# Mutations in a nanobody against a Neisseria c-type cytochrome

The most distinctive residue of this site is a cysteine, the second in the Cys-X-X-Cys-His motif through which c-type cytochromes hold their heme. The target is one such cytochrome, from Neisseria, and the binder is a nanobody. No binding was measured for anything described here; structures and outcomes alike were computed.

Target sequence: MPLTAEEEAKVKAGPSKASNKEDQIKLGKAVYNANCMACHGAEGKGVEGAFPPLANSDYLKADPKRGIHAILKGLSGKITVNGKEYNSVMPAVALNDEDTANVLTYILNSFNNGGGQIHAADVAKERGK

Starting nanobody: QVQLVETGGGLVQPGGSLKLSCAASGSDFRIFYSGWYRQAPGKQRELVATMFGDRPTISEDSVKGRFTISRDNAKNTVYLQMNSLKPEDTAVYYCNAVDKSKPGELYWGQGTQVTVSS

Predicted structure:
């Protein structure tokens, strides 16, 4: 089956097949290990009193765009995650739109977070704001 | 065995300055994250400043403009420069740090006393 014009444009635009959730999870794990794991741990458990859990996170489940904003712009101030207060600072992480989408999709589909998918276009939209 | 050691505390008059240091013992420790906290008697420990990689942030509003966090990668040391000190800054100051090679582990120092009094 030949590609449609839209499909061909996505292929030519480069970072590409990230719309496939399973591929995003695989790529996102590599991004997580390189950029997030030191503080949040291999299982996303964080460190009590210092780094909030990404695992079973009511904070992320309530609004996945919070994950996009945390990576793009950092996170400061008091937040409550799973009933515990955290007042730490997470600076922005220098990731492109595809890597941001991949790592967040990995986080949402790992660590008992109930699933979900973040696309590079979603990240680009939030970065433009 | 990694130990974090705070130094630079002491007694200082209001308006004075101190520079605290947080140094990791052990040749393999690579600070990825470090934070400065303070705890006054009878109060909860509070976050003052963080260093994430090379990105400093001052987290406590009452010290913004007076405190600065910095790092010297060659010495594997993080500093807290405290200017225009007030009696309200009196506390034990603690540092913590994450070693990039040991994910999910957070190390704490023993603390250094800062006393601001006339």
């Amino acid at each position: 089956m030949p590609l449609t014009a839209e499909e061909e444009a996505k292929v030519k635009a480069g970072p590409s097949k990230a719309s496939n959730k399973e591929d995003q999870i695989k790529l996102g794990k590599a991004v997580y290990n390189a950029n997030c794991m030191a503080c949040h741990g291999a299982e996303g458990k964080g460190v009590e009193g210092a780094f909030p859990p990404l695992a079973n996170s009511d904070y992320l489940k309530a609004d996945p765009k919070r994950g996009i904003h945390a990576i793009l712009k950092g996170l400061s101030g008091k937040i409550t995650v799973n009933g515990k207060e955290y007042n730490s600072v997470m600076p922005a992480v220098a990731l492109n739109d595809e890597d941001t989408a991949n790592v967040l999709t990995y986080i949402l589909n790992s660590f008992n977070n109930g699933g979900g998918q973040i696309h590079a276009a979603d990240v680009a939209k939030e970065r433009g704001k | 065995q990694v130990q974090l050691v705070e130094t630079g505390g002491g007694l200082v008059q209001p308006g004075g300055s101190l520079k605290l240091s947080c140094a990791a013992s052990g040749s393999d420790f690579r600070i990825f994250y470090s934070g400065w906290y303070r705890q006054a008697p009878g109060k909860q420990r509070e976050l003052v400043a963080t260093m994430f990689g090379d990105r400093p942030t001052i987290s406590e509003d009452s010290v913004k403009g007076r405190f600065t966090i910095s790092r010297d990668n060659a010495k594997n040391t993080v500093y807290l420069q405290m200017n225009s000190l007030k009696p309200e800054d009196t506390a034990v100051y603690y540092c913590n740090a994450v070693d990039k090679s040991k994910p999910g582990e957070l190390y704490w120092g023993q603390g250094t006393q800062v006393t601001v009094s006339s």

Residues are numbered sequentially along each chain, not by an antibody scheme. The cysteine is Cys39 of the target. It shares a helical stretch with target residues Ala34, Asn35, Met37 and Ala38, while nearby loops contribute Val47, Ala50, Phe51, Val89, Pro91, Ala92 and Val93. The surface is mostly nonpolar, with Asn35 a polar exception.

In the starting model, CDR1 of the binder placed Phe32 on target Ala38 and Cys39, and Tyr33 on Phe51. In CDR2, Phe52 packed against Pro91, and the Arg55 side chain hydrogen-bonded to the backbone of Ala92. In CDR3, Val98 met Ala38 and Phe51, Pro103 covered Met37, Leu106 lay against Val47 and Phe51, and Gly104 paired with Ala38, backbone to backbone. Each design below altered two binder residues of the current lead.

## G53R + T57I

The predicted affinity of the G53R + T57I variant for the target increased, and both mutations were carried forward. Both positions lie in CDR2, and neither had a steady contact before. Arg53 now hydrogen-bonded through its side chain to the backbone of target Ala34 and to Asn35, while Ile57 packed on Pro91. Val98, unchanged, also gained contact with Cys39. Arginine probably suited the polar groups here and isoleucine the nonpolar proline, but the pair was not separated.

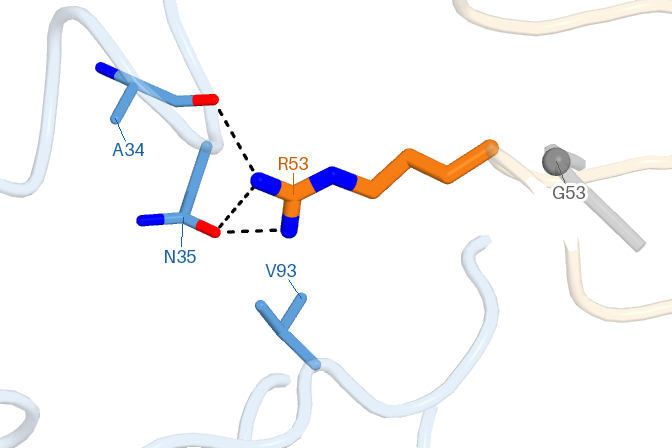
Close-up of G53R near target residues Ala34, Asn35 and Val93, with the old side chain in gray, the new one in orange and the target's residues in blue. Dashes in these pictures mark polar contacts in a single prediction; some don't hold up in repeat predictions, and the text doesn't count them.

## T50I + G104L

The binder with T50I + G104L was predicted to underperform the current lead by a wide margin, so neither mutation was kept. Thr50, in CDR2, had made no steady contact. Gly104, in CDR3, had held its backbone hydrogen bond with target Ala38. The variant could not be placed reliably on the target, so no new contacts can be described. Leucine's bulk may have been poorly tolerated where glycine had sat close to the helix, though the isoleucine was not ruled out as a cause.

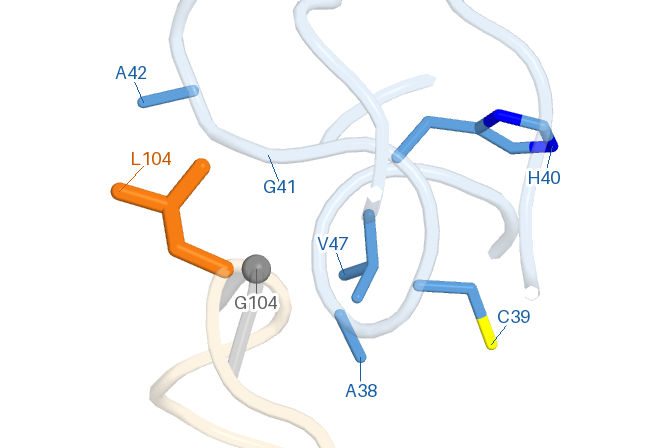
Close-up of G104L, laid onto the earlier design's pose, with target residues Ala38, Cys39, His40, Gly41, Ala42 and Val47.

## S59A + V98Q

Substitution set S59A + V98Q; predicted standing against the current lead: far below it. The lead was left unchanged. Ser59, at the end of CDR2, had made only marginal contact with target Val89. Val98, in CDR3, had packed on Ala38, Cys39 and Phe51. With both replaced, the model gave no dependable placement. Glutamine's polar side chain was probably a poor match for the nonpolar surroundings of Val98, whereas Ser59 had little contact to lose.

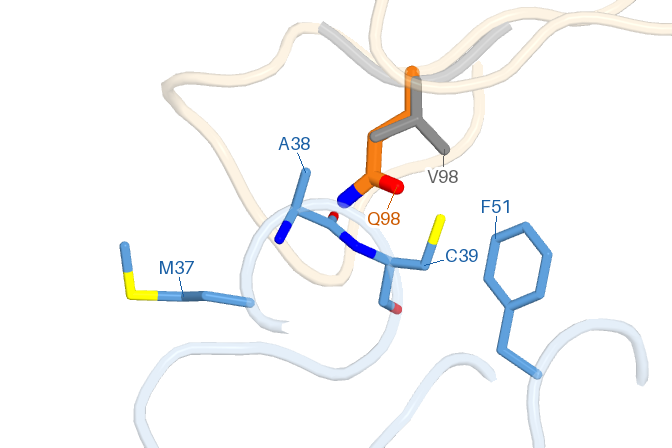
Close-up of V98Q, laid onto the earlier design's pose, with target residues Met37, Ala38, Cys39 and Phe51.

## R53Y + K100W

The likely effect of R53Y + K100W was that binding became much weaker, and the lead kept Arg53 and Lys100. Arg53 had supplied the hydrogen bonds to the Ala34 backbone and to Asn35 of the target; Lys100, in CDR3, had only grazed Ala38. No replacement contacts could be assigned with confidence. Tyrosine lacks arginine's positive charge and may not have replaced its polar contacts, but the large tryptophan introduced alongside it could also have contributed.

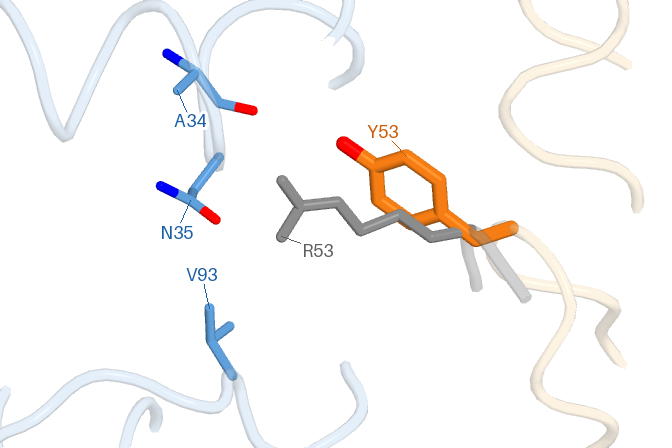
Close-up of R53Y with target residues Ala34, Asn35 and Val93.

## T50L + K100N

For the T50L + K100N variant, the predicted strength of binding grew, and both mutations joined the lead. Thr50 had been without a steady partner; Leu50 packed on target Val89 and Pro91. In CDR3, Asn100 kept the same slight contact with Ala38 that Lys100 had made. The new contacts therefore favored leucine as the likelier source of the gain, through its nonpolar side chain, but the effect of removing the lysine's charge was never tested alone.

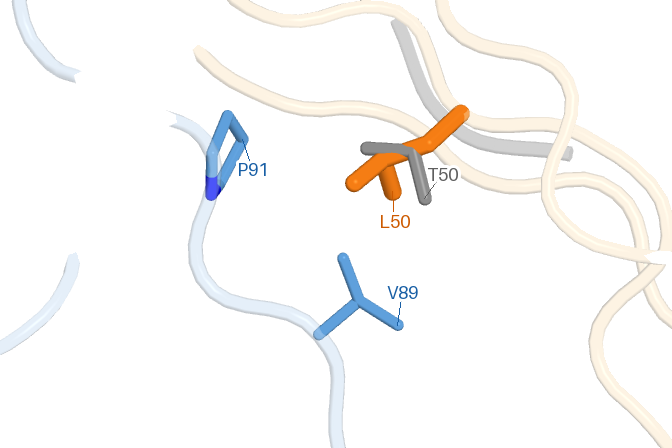
Close-up of T50L with target residues Val89 and Pro91.

## F32Y + Y33T

Here was the call for F32Y + Y33T: predicted binding was sharply down, and the lead was retained. These neighbors form the CDR1 contact. In the lead, Phe32 packed on target Asn35, Ala38 and Cys39. Tyr33 packed on Cys39 and Phe51, and its side chain also hydrogen-bonded to the backbone of Val89. The altered binder had no well-defined placement. Threonine, small and without an aromatic ring, probably could not replace Tyr33; the share due to F32Y remained unclear.

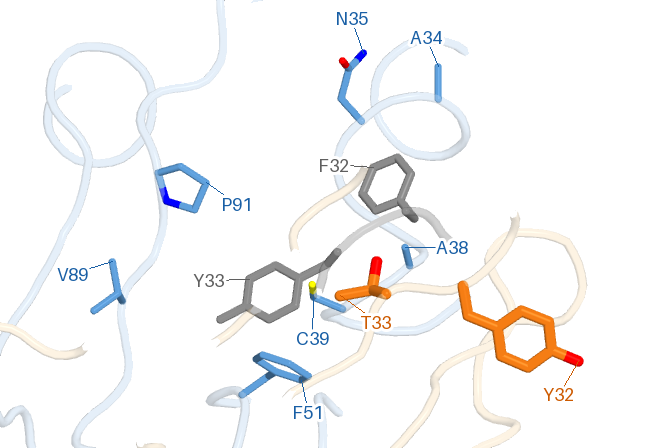
Close-up of F32Y + Y33T with target residues Ala34, Asn35, Ala38, Cys39, Phe51, Val89 and Pro91.

## L50R + R55D

The predicted affinity of the L50R + R55D variant for the target decreased greatly, and neither mutation was retained. Arg50 still packed on target Val89 and Pro91, and its side chain added hydrogen bonds to the backbone of Val89 and Met90. Asp55, by contrast, had no steady contact, so the bond from Arg55 to the backbone of Ala92 disappeared. The shorter, oppositely charged aspartate was probably unable to do arginine's work. The extra bonds at position 50 did not rescue the pair.

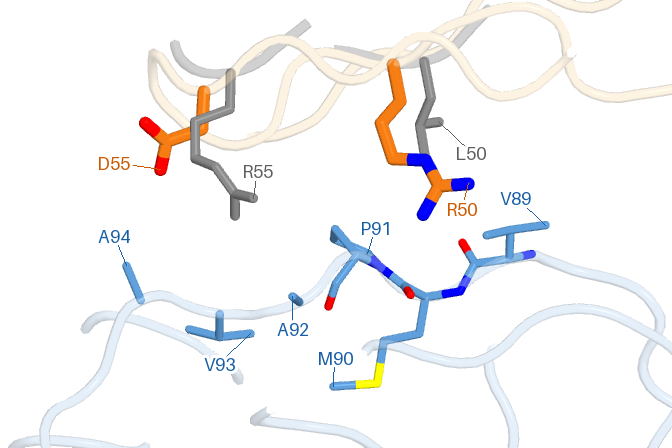
Close-up of L50R + R55D with target residues Val89, Met90, Pro91, Ala92, Val93 and Ala94.

## R53F + V98I

The binder with R53F + V98I was predicted to fall far short of the current lead, which stayed as it was. Phe53 packed on target Asn35 but lost the hydrogen bond that Arg53 had made to it. Ile98 preserved Val98's contacts with Ala38, Cys39 and Phe51. Elsewhere, Phe32 no longer touched Asn35. Phenylalanine's nonpolar ring was probably a poor substitute for arginine beside a polar asparagine, although a cost from the slightly larger isoleucine could not be excluded.

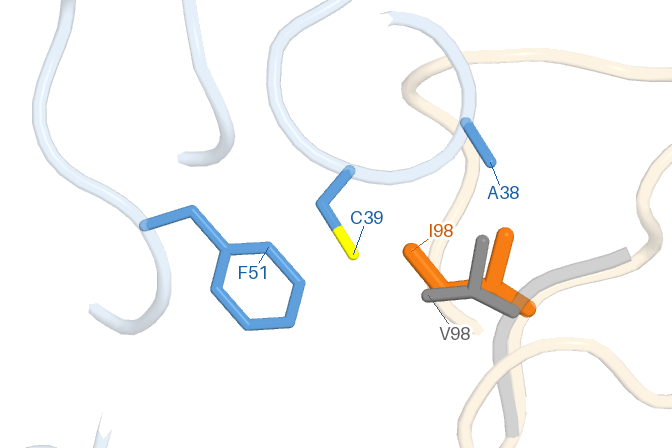
Close-up of V98I with target residues Ala38, Cys39 and Phe51.

## Y33N + L50M

Substitution set Y33N + L50M; predicted standing against the current lead: well beneath it. Tyr33 and Leu50 were therefore kept. Tyr33 had joined CDR1 to target Cys39, Phe51 and the backbone of Val89, while Leu50 had covered Val89 and Pro91 from CDR2. The model did not settle on a credible arrangement for the variant. Asparagine offers no aromatic ring for the nonpolar contacts, a plausible reason for the loss. Methionine is nonpolar like leucine, and its part in the result was unresolved.

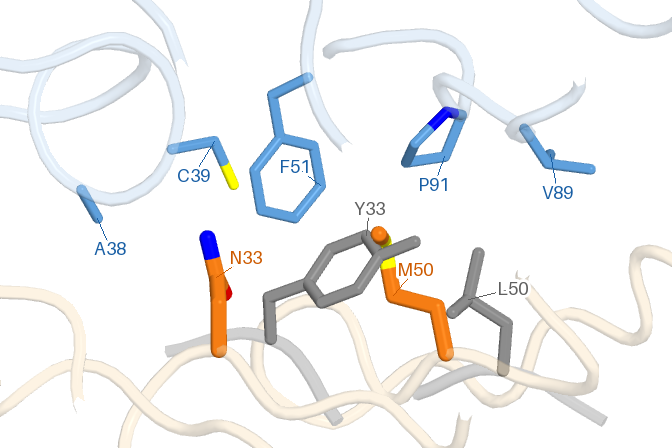
Close-up of Y33N + L50M with target residues Ala38, Cys39, Phe51, Val89 and Pro91.

## V98F + G104S

The likely effect of V98F + G104S was that binding became far weaker, and both mutations were dropped. The two CDR3 changes came with a different pose. Phe98 left target Ala38, Cys39 and Phe51 for Val89 and Pro91, while Ser104 had no steady contact in place of Gly104's backbone bond to Ala38. The larger phenylalanine may not have fitted valine's place, but the changed pose prevented the two effects from being told apart.

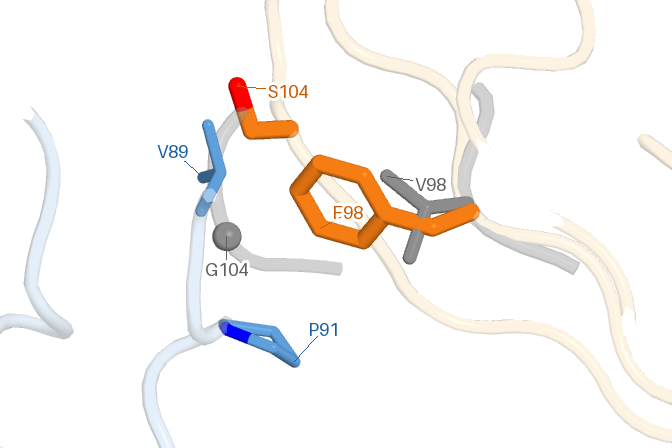
Close-up of V98F + G104S, with the old binder laid onto the new pose and target residues Val89 and Pro91 drawn.

## L50I + R53N

For the L50I + R53N variant, the predicted strength of binding shrank markedly, and the lead was unchanged. Ile50 still packed on target Val89 but lost Pro91. Asn53 made no steady contact, so Arg53's hydrogen bond to Asn35 was gone. Both CDR2 positions thus gave something up. Asparagine is shorter than arginine and uncharged, which probably left it less able to serve this polar spot.

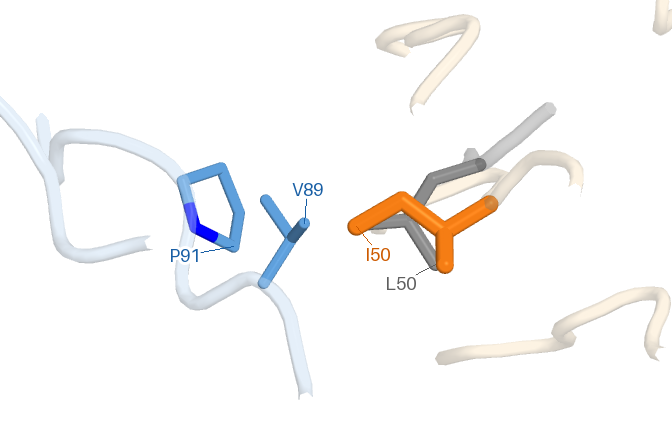
Close-up of L50I with target residues Val89 and Pro91.

## D99L + E105K

Here was the call for D99L + E105K: predicted binding was up, and both mutations were carried forward. The contacts hardly changed. Leu99, like Asp99, only brushed target Ala38, and Lys105 kept Glu105's marginal contacts with Ala38 and Val47. These contacts do not explain the improvement. The pair removed two negative charges from CDR3 and added a positive one, which may have mattered, but this remained a conjecture.

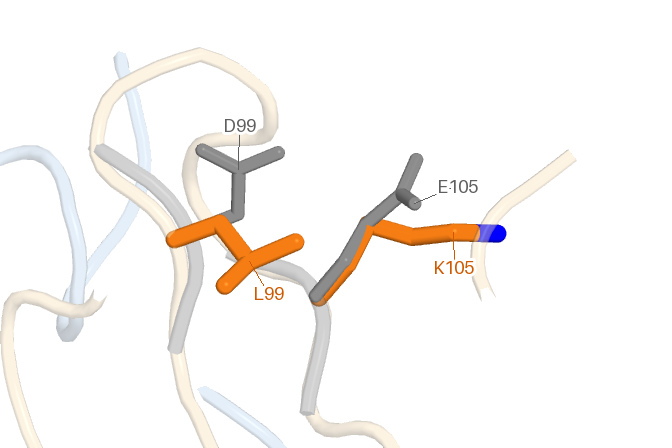
Close-up of D99L + E105K, with no target residue close enough to be drawn.

## F32Y + P103V

The predicted affinity of the F32Y + P103V variant for the target decreased by a large amount, and neither mutation was kept. The pose shifted. Tyr32 lost Phe32's packing on target Asn35, Ala38 and Cys39, and Val103 lost Pro103's contact with Met37. Phe52 also lost Val93, Val98 lost Cys39, and Gly104 lost its backbone bond to Ala38. Tyrosine's added hydroxyl may have suited this largely nonpolar patch poorly, but the loss of proline could equally have contributed.

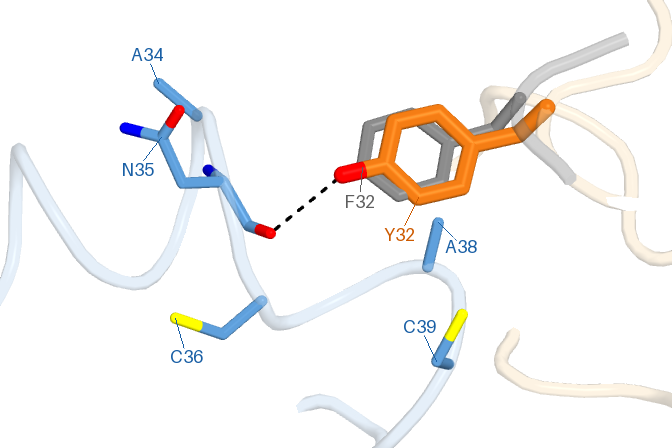
Close-up of F32Y with target residues Ala34, Asn35, Cys36, Ala38 and Cys39.

## N100V + G104T

The binder with N100V + G104T was predicted to trail the current lead by a large margin, so Asn100 and Gly104 stayed. Val100 lost even the slight contact with target Ala38. Thr104 only skimmed Pro91, and the backbone bond between Gly104 and Ala38 was absent. The binder had adopted a different pose. Any side chain at position 104 takes more room than glycine, a likely difficulty here, though N100V was changed at the same time.

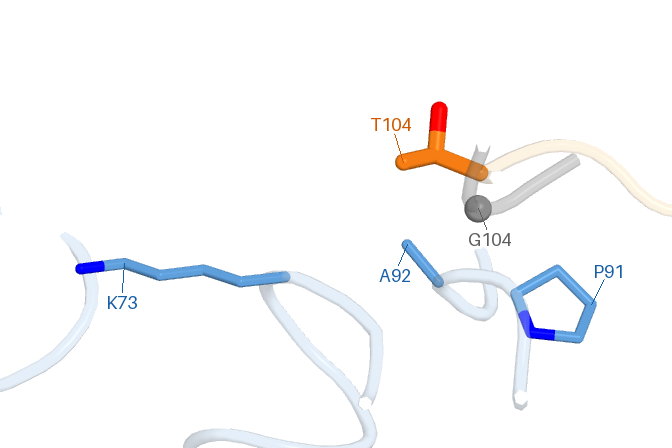
Close-up of G104T, with the old binder laid onto the new pose and target residues Lys73, Pro91 and Ala92 drawn.

## Y33K + L106R

Substitution set Y33K + L106R; predicted standing against the current lead: much lower. The lead was kept. Tyr33 had contacted target Cys39, Phe51 and the Val89 backbone, and Leu106, late in CDR3, had packed on Phe51. The variant's placement was too uncertain to read. Two positive charges had replaced an aromatic and an aliphatic side chain at a mostly nonpolar surface, a probable mismatch, though their separate costs were unknown.

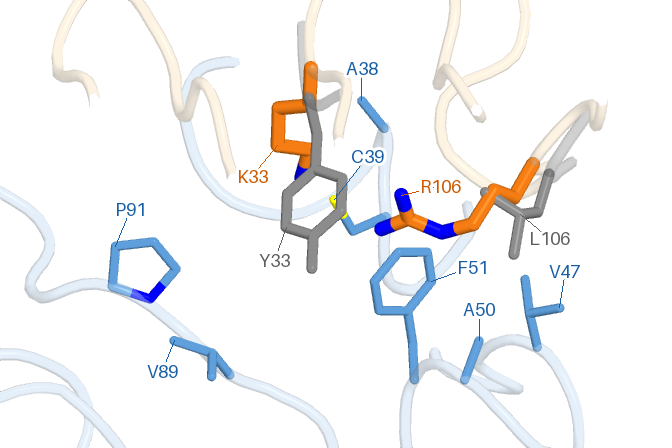
Close-up of Y33K + L106R, laid onto the earlier design's pose, with target residues Ala38, Cys39, Val47, Ala50, Phe51, Val89 and Pro91.

## Y33W + S59T

The likely effect of Y33W + S59T was that binding became much weaker, and the lead stood. Trp33 kept the packing on target Cys39 and Phe51 but lost the hydrogen bond to the Val89 backbone. Thr59 lost Ser59's faint contact with Val89, and the framework residue Leu47 also came away from Val89. Tryptophan lacks tyrosine's hydroxyl, which probably accounts for the missing bond; whether that alone explained so large a drop was unclear.

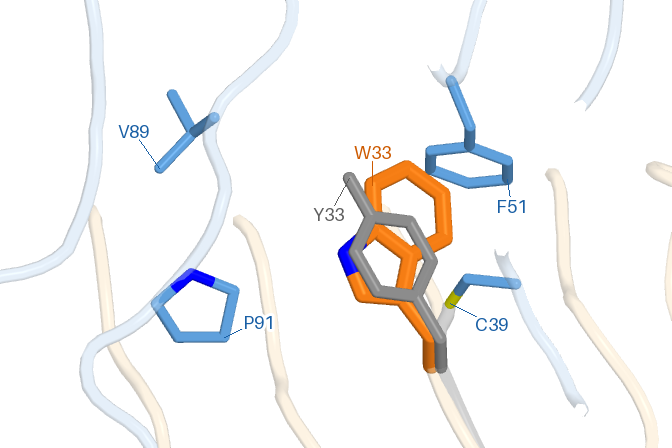
Close-up of Y33W with target residues Cys39, Phe51, Val89 and Pro91.

## K102R + L106R

For the K102R + L106R variant, the predicted strength of binding shrank severely, and neither mutation was adopted. Arg102 kept Lys102's slight contact with target Ala38 and the same positive charge. Arg106 still packed on Phe51 and also reached Ala50. Contact was therefore not lost at either position. The likelier problem was the charge placed at position 106, among nonpolar neighbors, but the pair did not prove it.

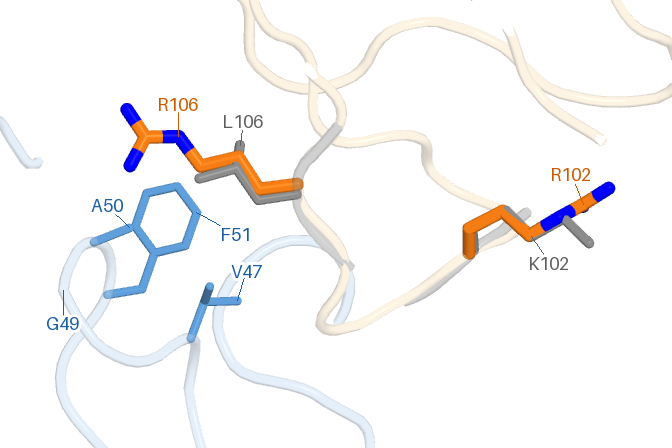
Close-up of K102R + L106R with target residues Val47, Gly49, Ala50 and Phe51.

## L50Y + P103Y

Here was the call for L50Y + P103Y: predicted binding was steeply down, and the lead remained in place. Leu50 had packed on target Val89 and Pro91, and Pro103 on Met37. With tyrosine at both positions, no placement could be trusted. Tyrosine is bulkier than either original residue and carries a polar hydroxyl, so a poor fit was plausible at one or both sites.

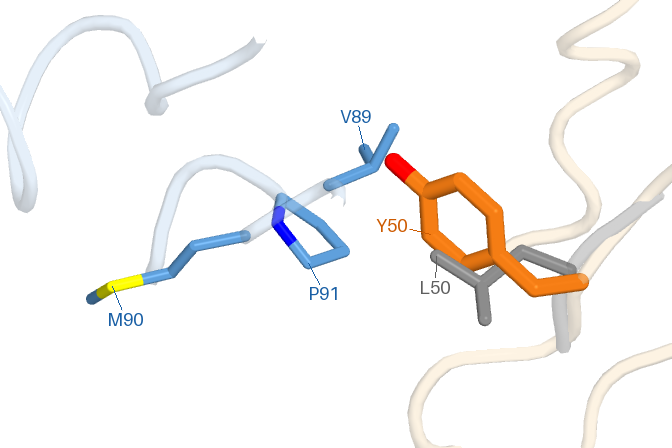
Close-up of L50Y, laid onto the earlier design's pose, with target residues Val89, Met90 and Pro91.

## The final design

The best design overall was the lead left by D99L + E105K. It carried six mutations relative to the start, T50L, G53R, T57I, D99L, K100N and E105K, and its predicted binding was far stronger than that of the starting nanobody.

Final nanobody: QVQLVETGGGLVQPGGSLKLSCAASGSDFRIFYSGWYRQAPGKQRELVALMFRDRPIISEDSVKGRFTISRDNAKNTVYLQMNSLKPEDTAVYYCNAVLNSKPGKLYWGQGTQVTVSS

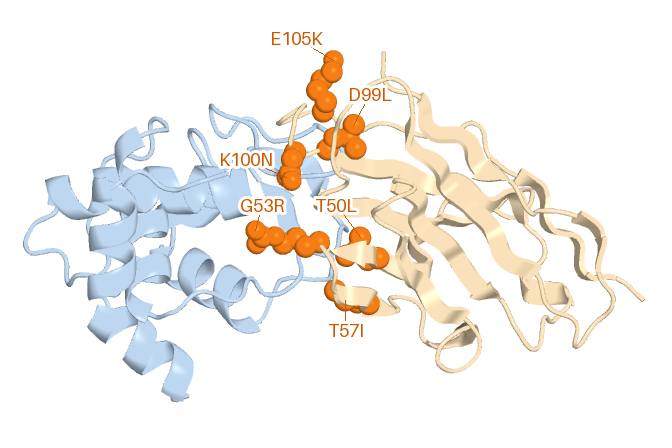
The whole final complex, with the target in pale blue, the binder in pale orange and the side chains that differ from the start shown as orange spheres.

## What this target wants from a binder

The predictions favored a nonpolar binding face with a few well-placed polar contacts. In CDR1, they favored Phe32 against target Ala38 and Cys39, and Tyr33, which combined aromatic packing with a hydrogen bond to the Val89 backbone. Every tested replacement at these positions belonged to a pair that fared far worse, including the conservative F32Y and Y33W.

In CDR2, leucine at position 50 was favored for Val89 and Pro91, with Ile57 also on Pro91 and Phe52 on Pro91 and Val93. Arginine was favored at position 53, near Ala34 and Asn35, and at position 55, for the Ala92 backbone. Tyrosine, phenylalanine and asparagine at position 53 all appeared in much weaker pairs, as did aspartate at 55.

In CDR3, the predictions favored valine at 98, proline at 103, glycine at 104 and leucine at 106. They advised against polar or larger residues at 98, any side chain at 104, and arginine at 106. The gain from D99L + E105K suggested that fewer negative charges in this loop may help, although the contacts gave no direct support.

All these lessons keep one reservation: the mutations were always tested in pairs, so the cost or benefit of any single change remains an inference.